Single changes to a helical minibinder against YbaB

The starting binder covers a largely nonpolar helical surface near the C-terminus of the conserved DNA-binding protein YbaB from Actinoplanes philippinensis. It has 73 residues and lays two helices along this surface. Every structure and outcome described here comes from computational prediction, and none has been measured.

Target sequence: MVFGGGQSMEEALRSGEVIQRRLEQLQEGLAAITAEGRDSSGLIQVTVGAGGVLTDVYVNPRAMRLASEDLADGFKQAHAAASLALAERIAEVRRETFGGEDPLADLEGKQAGEIFADLRRSADRGIDDALAQVEKLHRDLGR

Starting binder sequence: SAKELVEKIKAYMAELERNYMELKRRLEAIGSEGAKELYKDVKRFYDESMEKYEELLEEAEELYEEELALANN

Here is the predicted structure of the unmutated complex.
């Protein structure tokens, strides 16, 4: 990595202090975060807080007419929706804390890119393995 | 055996879906322009990979049916 050629030690220390204060602001904003989600029927609502902790559930009386399996599916769907909403709230807090240019977003995006590259290699190997085994079975059975 | 292959392909598909959903969640949490662009590539890759798995699964299921037919004759 080729950095540091154009930046003084004082500028580097000052940048580090700004980033540290921004991270502290982020932590404070995330501590109070909540988000909600509903199932497709709208009869079940789940609220999650910091760390994904379930803090509230609303069940419309009409949902009590559902079979227990359908009610359970509704809870899972509402929880999934709440989890996605929480992720969006986190992203909003990050943008507000860093004013749109977020050094951590670049780093996390780079990490996500590396995760995606690993996912691609794993999936391609799995597809190649499955294809090879299909071809082998085809030869063994289809002669 | 063809049954083991069918189950293996289904397991690969389930793992891909789980990993895709986690990666999607991470990119949404980042929210940057770079994360949004990467998400487009991730979704395209996921859709294409699942399509390939679905084709292989169909073929593996056909081979399983042939295997059963031979065992019963």
């Amino acid at each position: 990595m080729v950095f540091g050629g154009g930046q003084s030690m004082e500028e580097a220390l000052r940048s580090g202090e700004v980033i540290q204060r921004r991270l502290e602001q982020l932590q404070e904003g995330l501590a109070a975060i909540t988000a909600e989600g509903r199932d497709s029927s709208g009869l079940i609502q789940v609220t999650v807080g910091a760390g994904g902790v379930l803090t509230d559930v609303y069940v419309n009386p009409r949902a009590m007419r559902l079979a227990s399996e359908d009610l359970a599916d509704g809870f899972k769907q509402a929880h999934a929706a709440a989890s996605l909403a929480l992720a969006e709230r986190i992203a909003e807090v990050r943008r507000e804390t860093f004013g749109g240019e977020d050094p951590l977003a670049d780093l996390e995006g780079k990490q996500a890119g590396e995760i995606f590259a690993d996912l691609r290699r794993s999936a391609d190997r799995g597809i190649d393995d499955a294809l090879a085994q299909v071809e082998k079975l085809h030869r063994d059975l289809g002669r | 055996s063809a049954k083991e292959l069918v189950e293996k392909i289904k397991a690969y598909m389930a793992e891909l879906e789980r990993n895709y959903m986690e990666l999607k969640r991470r990119l949404e949490a980042i929210g940057s322009e770079g994360a949004k662009e990467l998400y487009k590539d991730v979704k395209r890759f996921y859709d294409e990979s699942m399509e390939k798995y679905e084709e292989l699964l169909e073929e593996a299921e056909e081979l399983y049916e042939e295997e059963l037919a031979l065992a019963n004759n």

Each variant makes one change to the current lead, initially the starting binder, and is compared with it. A change is carried forward only where stated. Changed residues always belong to the binder.

Asn19Asp alters a first-helix residue that rests against the target's Leu119. Predicted affinity increases, and this variant becomes the current lead. Asp19 still touches Leu119, while the binder shifts its position on the target. A new negative charge has no obvious advantage beside leucine, so the local contact does not explain the gain.

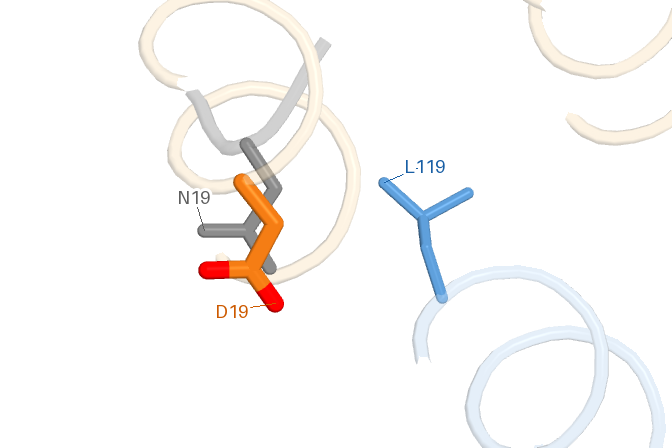
Asn19Asp beside the target's Leu119, with the old side chain in gray, the new one in orange and target residues in blue. Dashes in these pictures mark polar contacts in a single prediction; the text follows the consensus of the predictions, so the two can differ.

Leu5Phe replaces a leucine near the start of the first helix that contacts the target's Gln133, Val134 and Leu137. The variant underperforms in silico and is set aside. Phe5 keeps Gln133 and Leu137 but loses Val134. New contacts elsewhere, including a hydrogen bond from the binder's Glu59 to the target's His138, do not compensate. The rigid ring probably fits this spot less well than a branched aliphatic chain.

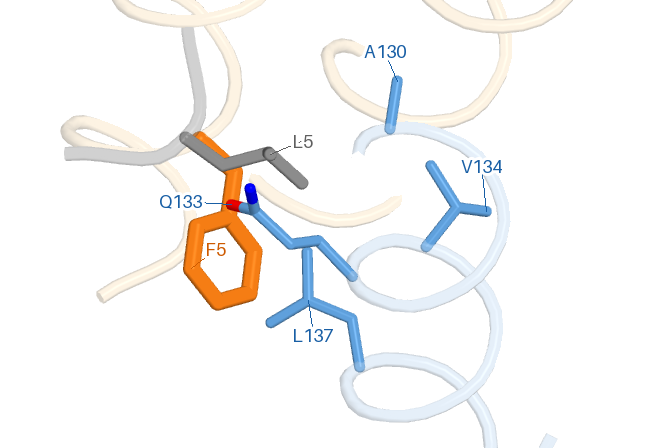
Leu5Phe with the target's Ala130, Gln133, Val134 and Leu137.

Leu70Val shortens a residue at the end of the second helix that only grazes the target's Leu141. The change is predicted to be harmless, without benefit. Val70 has no lasting contact with the target, suggesting that the original one contributes little.

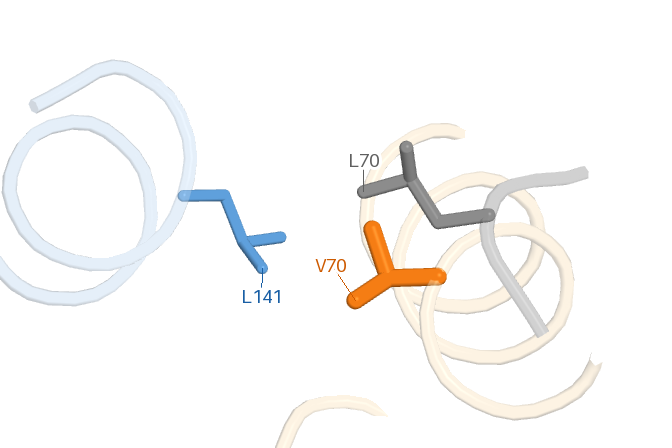
Leu70Val near the target's Leu141.

Leu63Ala trims a second-helix side chain lying against the target's Leu137, His138 and Leu141. Predicted affinity is about unchanged. Ala63 reaches only Leu137, which the binder's Ala2 now also touches. The binder's Leu27 and Glu67 lose the target's Ala112 and Leu141, respectively. Packing at this end of the interface appears to have some slack.

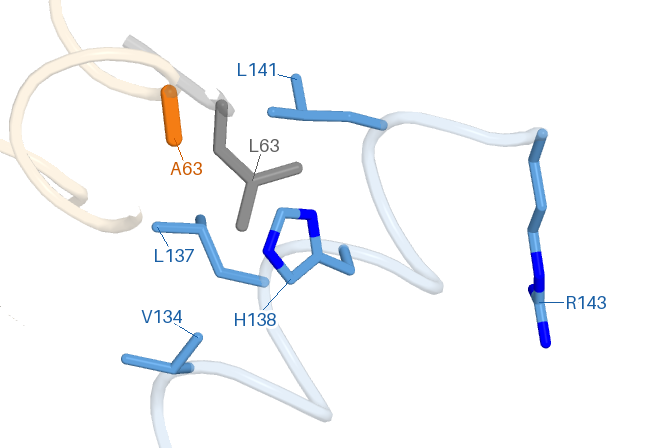
Leu63Ala with the target's Val134, Leu137, His138, Leu141 and Arg143.

Leu23Arg puts a charge in the first helix where leucine meets the target's Ala112, Ile115 and Phe116. By the model, this variant is far less likely to bind, and it is discarded. The binder shifts, leaving Arg23 against Ile115 and Leu119. A long, charged side chain is probably hard to accommodate in this nonpolar cluster.

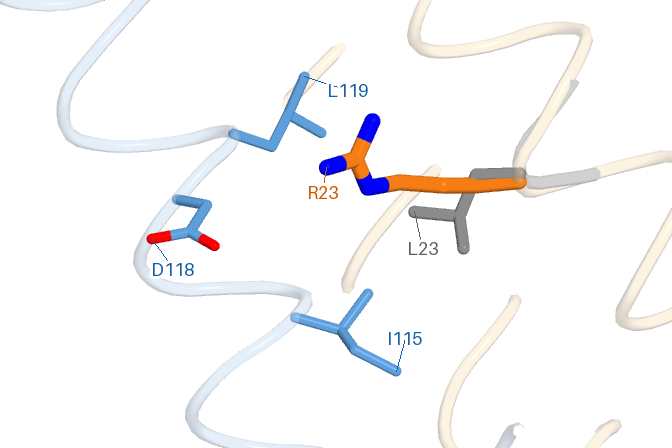
Leu23Arg with the target's Ile115, Asp118 and Leu119, with the old binder laid onto the new pose.

Tyr53Asn removes a second-helix ring that lies over the target's Gly126 and Ile127 and forms a hydrogen bond with the Ile127 backbone. Predicted affinity decreases sharply, and the change is rejected. The binder can no longer be placed on the target with confidence. Glycine leaves a flat opening on a helix that an aromatic ring can cover, and asparagine is probably too short and polar to do so.

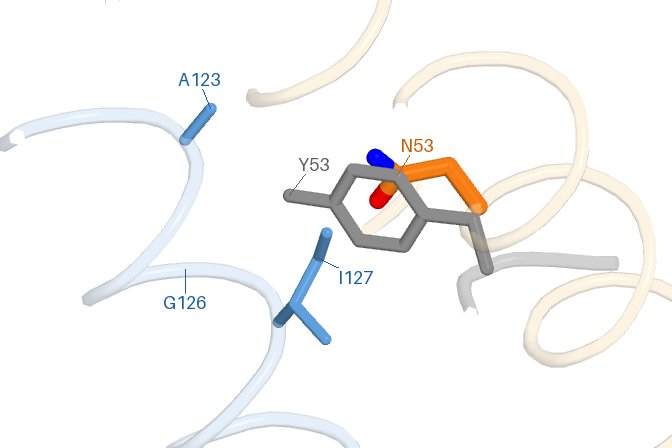
Tyr53Asn with the target's Ala123, Gly126 and Ile127.

Ala29Lys lengthens a residue near the end of the first helix that has no regular target contact in the current lead. The two designs perform alike in silico. Lys29 also stays clear of the target and presumably extends into solvent.

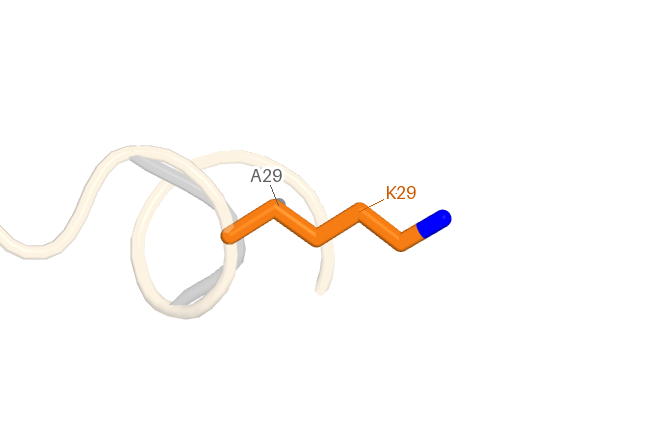
Ala29Lys with the old binder laid onto the new pose and no target residue close enough to be drawn.

Glu62Asn removes the second-helix charge that forms a salt bridge with the target's Arg143. The variant is about level by the score. Asn62 makes no consistent contact, so the bridge seems dispensable, as ion pairs exposed to water often are.

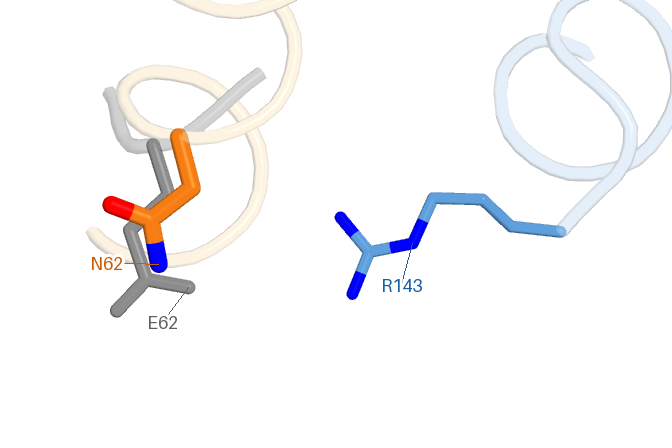
Glu62Asn near the target's Arg143.

Glu28Leu replaces a glutamate late in the first helix that makes no steady contact with the target. The variant strongly outperforms in silico and becomes the current lead, carrying Asp19 with it. Leu28 lightly brushes Leu84, Ala87, Glu88 and Ala91 on another target helix. The binder's Met21 and Lys24 now reach Leu84, and its Ala29 meets Ala87. Exchanging a charge for a nonpolar group, near the target's acidic Glu88, probably lets this helix settle against the binder and widens the interface.

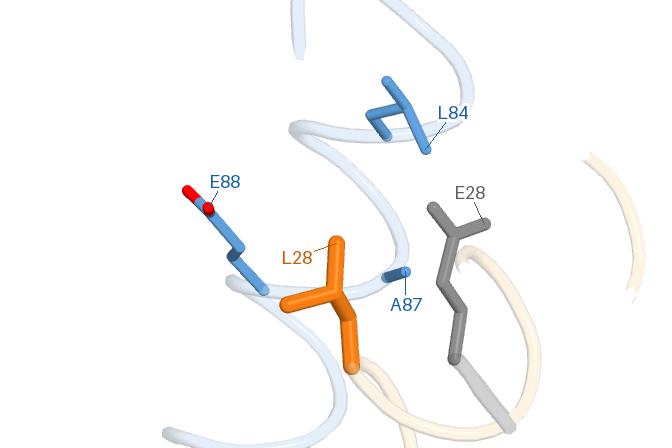
Glu28Leu with the target's Leu84, Ala87 and Glu88.

Lys8His changes a first-helix lysine that pairs with the target's Asp129 and leans on Gln133. It is no more or less likely to bind, by the model. His8 loses the salt bridge and only skims Gln133, suggesting that this ion pair also adds little.

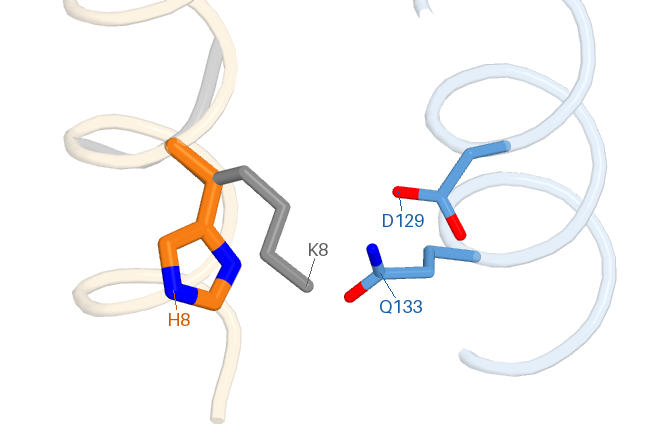
Lys8His with the target's Asp129 and Gln133.

Leu70Ala returns to the leucine in marginal contact with the target's Leu141. Predicted affinity holds steady. Alanine, like valine, has no persistent contact, consistent with a position at the fringe of the interface.

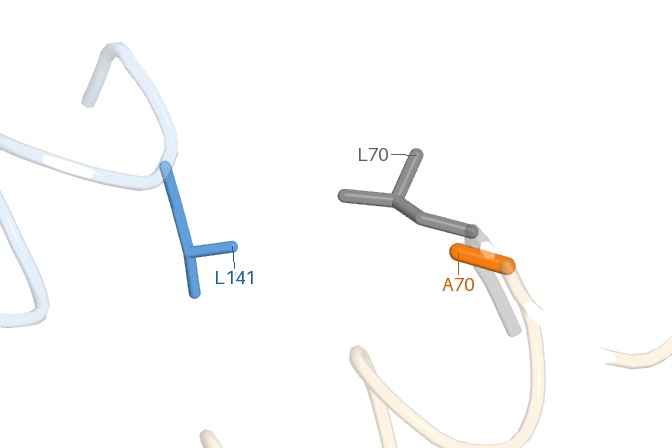
Leu70Ala near the target's Leu141.

Leu56Ile moves the branch point of a second-helix side chain that sits against the target's Ala130 and Leu131. The change is predicted to be neutral. Ile56 keeps both contacts, so either shape apparently supplies enough nonpolar surface.

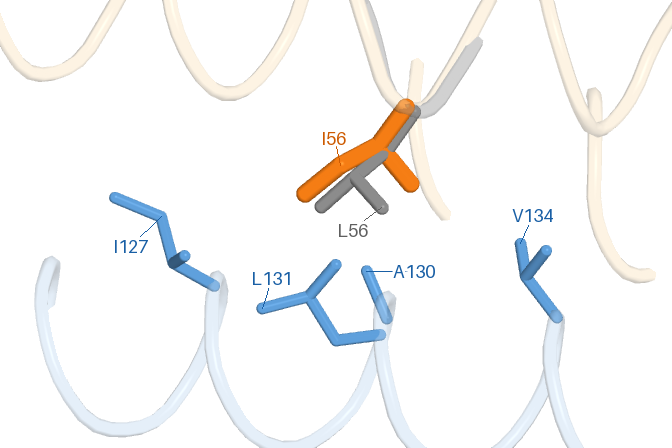
Leu56Ile with the target's Ile127, Ala130, Leu131 and Val134.

Leu16Thr introduces a smaller, more polar residue where the first helix contacts the target's Leu119 and Ala123. The variant is neither superior nor inferior by the score. Thr16 touches both only faintly, and the binder's Asp19 loses Leu119. The binder's Tyr53 gains a hydrogen bond to the target's Ala123 backbone, which may offset the looser packing.

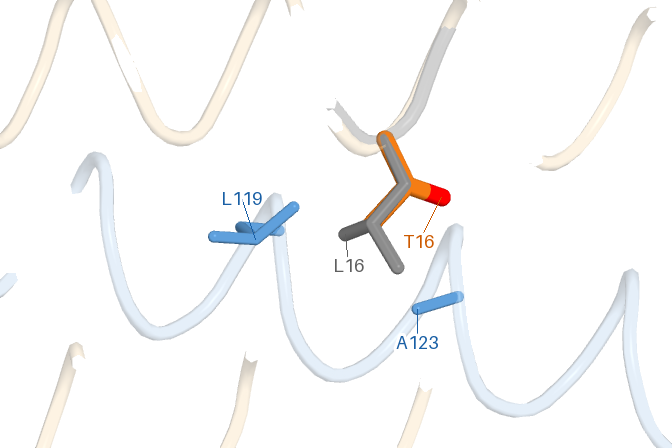
Leu16Thr with the target's Leu119 and Ala123.

Ile30Ser alters the end of the first helix, where isoleucine lies against the target's Ala105 and Glu108. This is predicted to be very harmful, and the current lead stands. Ser30 holds no steady contact. The binder's Met21 and Lys24 also leave the target's Leu84, and its Leu27 leaves Ala112. Isoleucine's nonpolar bulk probably anchors this end of the binder and supports the neighboring contacts.

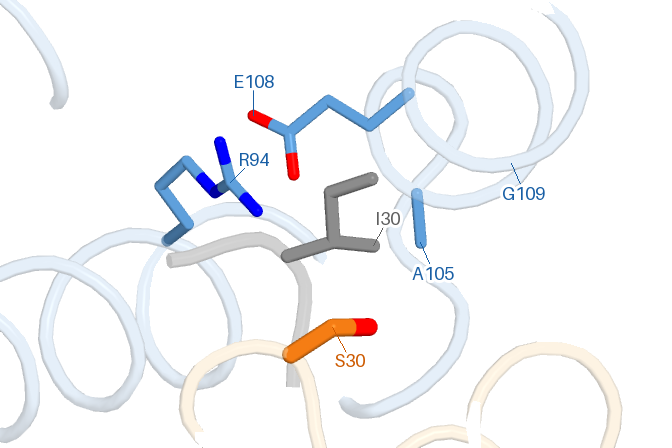
Ile30Ser with the target's Arg94, Ala105, Glu108 and Gly109.

Leu23Val shortens the leucine facing the target's Ala112, Ile115 and Phe116. Predicted affinity hardly moves. Val23 retains Ile115 and Phe116 but loses Ala112, and the binder's Leu16, Leu38 and Asp41 each give up a contact. Taken with the arginine result, this suggests that nonpolar character matters more here than exact size.

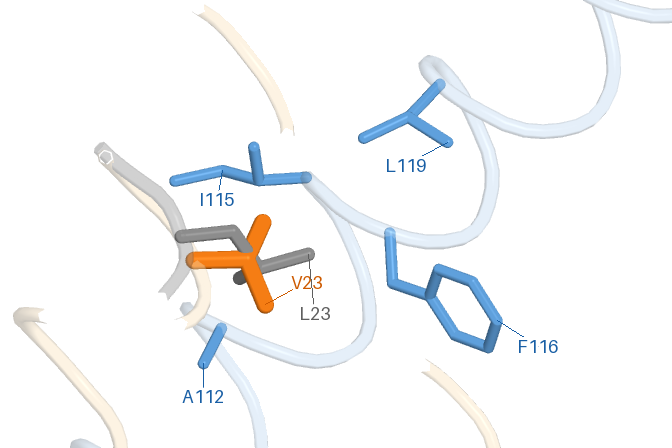
Leu23Val with the target's Ala112, Ile115, Phe116 and Leu119.

Tyr53Gly deletes the side chain that covers the target's Gly126 and Ile127 and bonds to the Ile127 backbone. The variant is far inferior by the score and is dropped. As with asparagine, no reliable binding arrangement emerges. Glycine may also weaken the helix, but loss of the tyrosine side chain is the likely cause common to both variants.

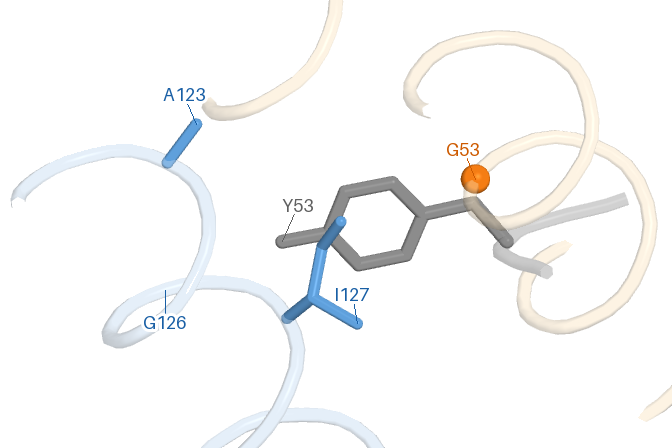
Tyr53Gly with the target's Ala123, Gly126 and Ile127.

Ala29Phe enlarges an alanine that, in the current lead, sits against the target's Ala87 and Ile90. It underperforms badly in silico and is not kept. Phe29 contacts the target's Leu30 instead, and the binder's Lys36 takes up Ala87. The binder's Met21 and Lys24 lose Leu84, and its Asp41 loses Phe116. The ring probably pushes the neighboring target helix out of place. Lysine was tolerated here earlier, but at that stage the position did not touch the target.

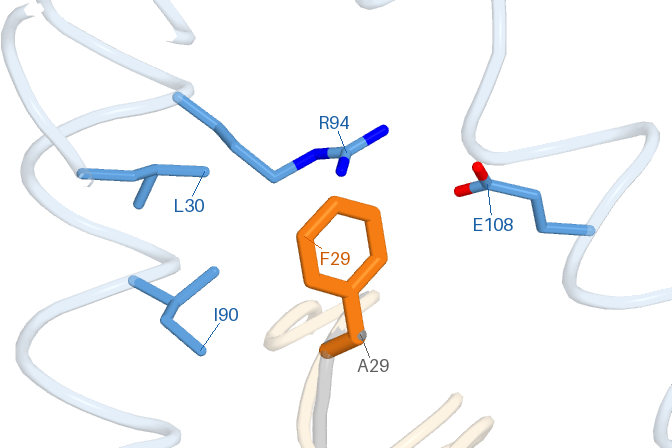
Ala29Phe with the target's Leu30, Ile90, Arg94 and Glu108, with the old binder laid onto the new pose.

Tyr12Gly removes a first-helix ring that contacts the target's Gly126 and Asp129 and donates a hydrogen bond to the latter. By the model, binding is about as likely as before. Gly12 has no stable contact, the binder's Leu56 loses the target's Ala130, and Tyr53 loses its bond to the Ile127 backbone. The contacts do not explain this tolerance, though it suggests that the ring of Tyr53 matters more than that particular hydrogen bond.

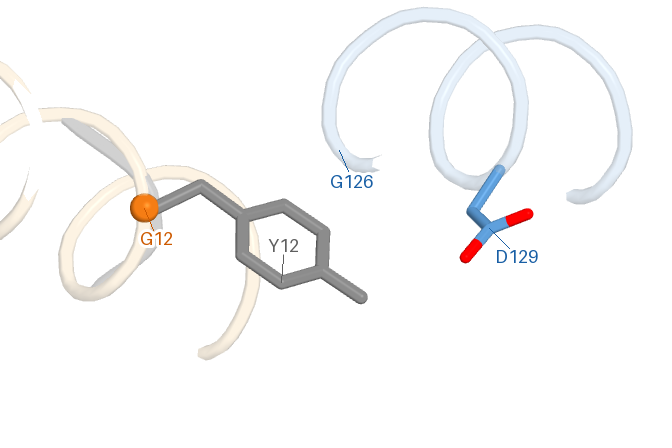
Tyr12Gly with the target's Gly126 and Asp129.

Asp41Arg reverses the charge of a second-helix residue beside the target's Phe116. The change is predicted to be harmless but unhelpful. Arg41 keeps the Phe116 contact, so the sign of the charge seems unimportant here.

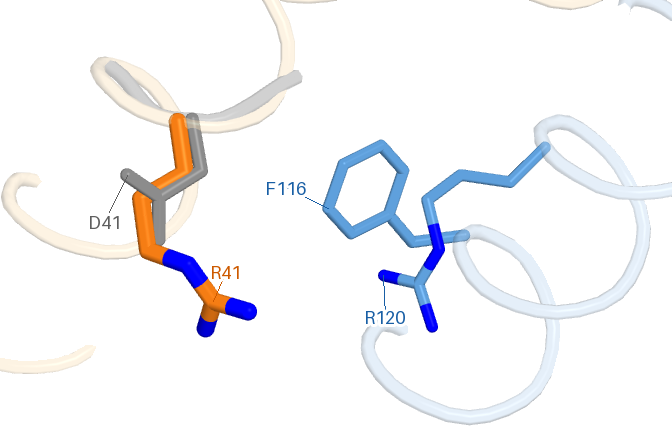
Asp41Arg with the target's Phe116 and Arg120.

The best design overall combines Asn19Asp and Glu28Leu. It is far superior to the starting binder by the score, and its interface is predicted with confidence.

Final binder sequence: SAKELVEKIKAYMAELERDYMELKRRLLAIGSEGAKELYKDVKRFYDESMEKYEELLEEAEELYEEELALANN

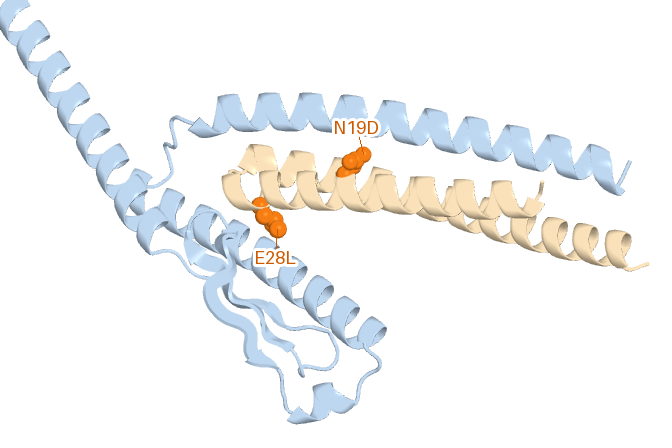
The final complex, with the target in pale blue, the binder in pale orange and the side chains that differ from the start as orange spheres.

The predictions favor a binder that covers the target's nonpolar helical face and also reaches the helix bearing Leu84 and Ala87. They favor tyrosine at binder position 53 over the target's Gly126 and Ile127, leucine or valine at 23 against Ile115 and Phe116, and isoleucine at 30 against Ala105 and Glu108. Leucine is preferred to glutamate at 28, apparently bringing in the additional helix, with a small alanine beside it at 29. Aspartate is preferred to asparagine at 19, for unclear reasons. The binder's Phe45 spans the target from Phe116 to Asp124, but its contribution is untested.

The predictions argue against arginine at binder position 23, serine at 30, asparagine or glycine at 53, and phenylalanine at 5 or at 29 once that position meets the target. The salt bridges from positions 8 and 62 appear optional, and positions 12, 16, 41, 56, 63 and 70 tolerate the substitutions tried, each taken singly.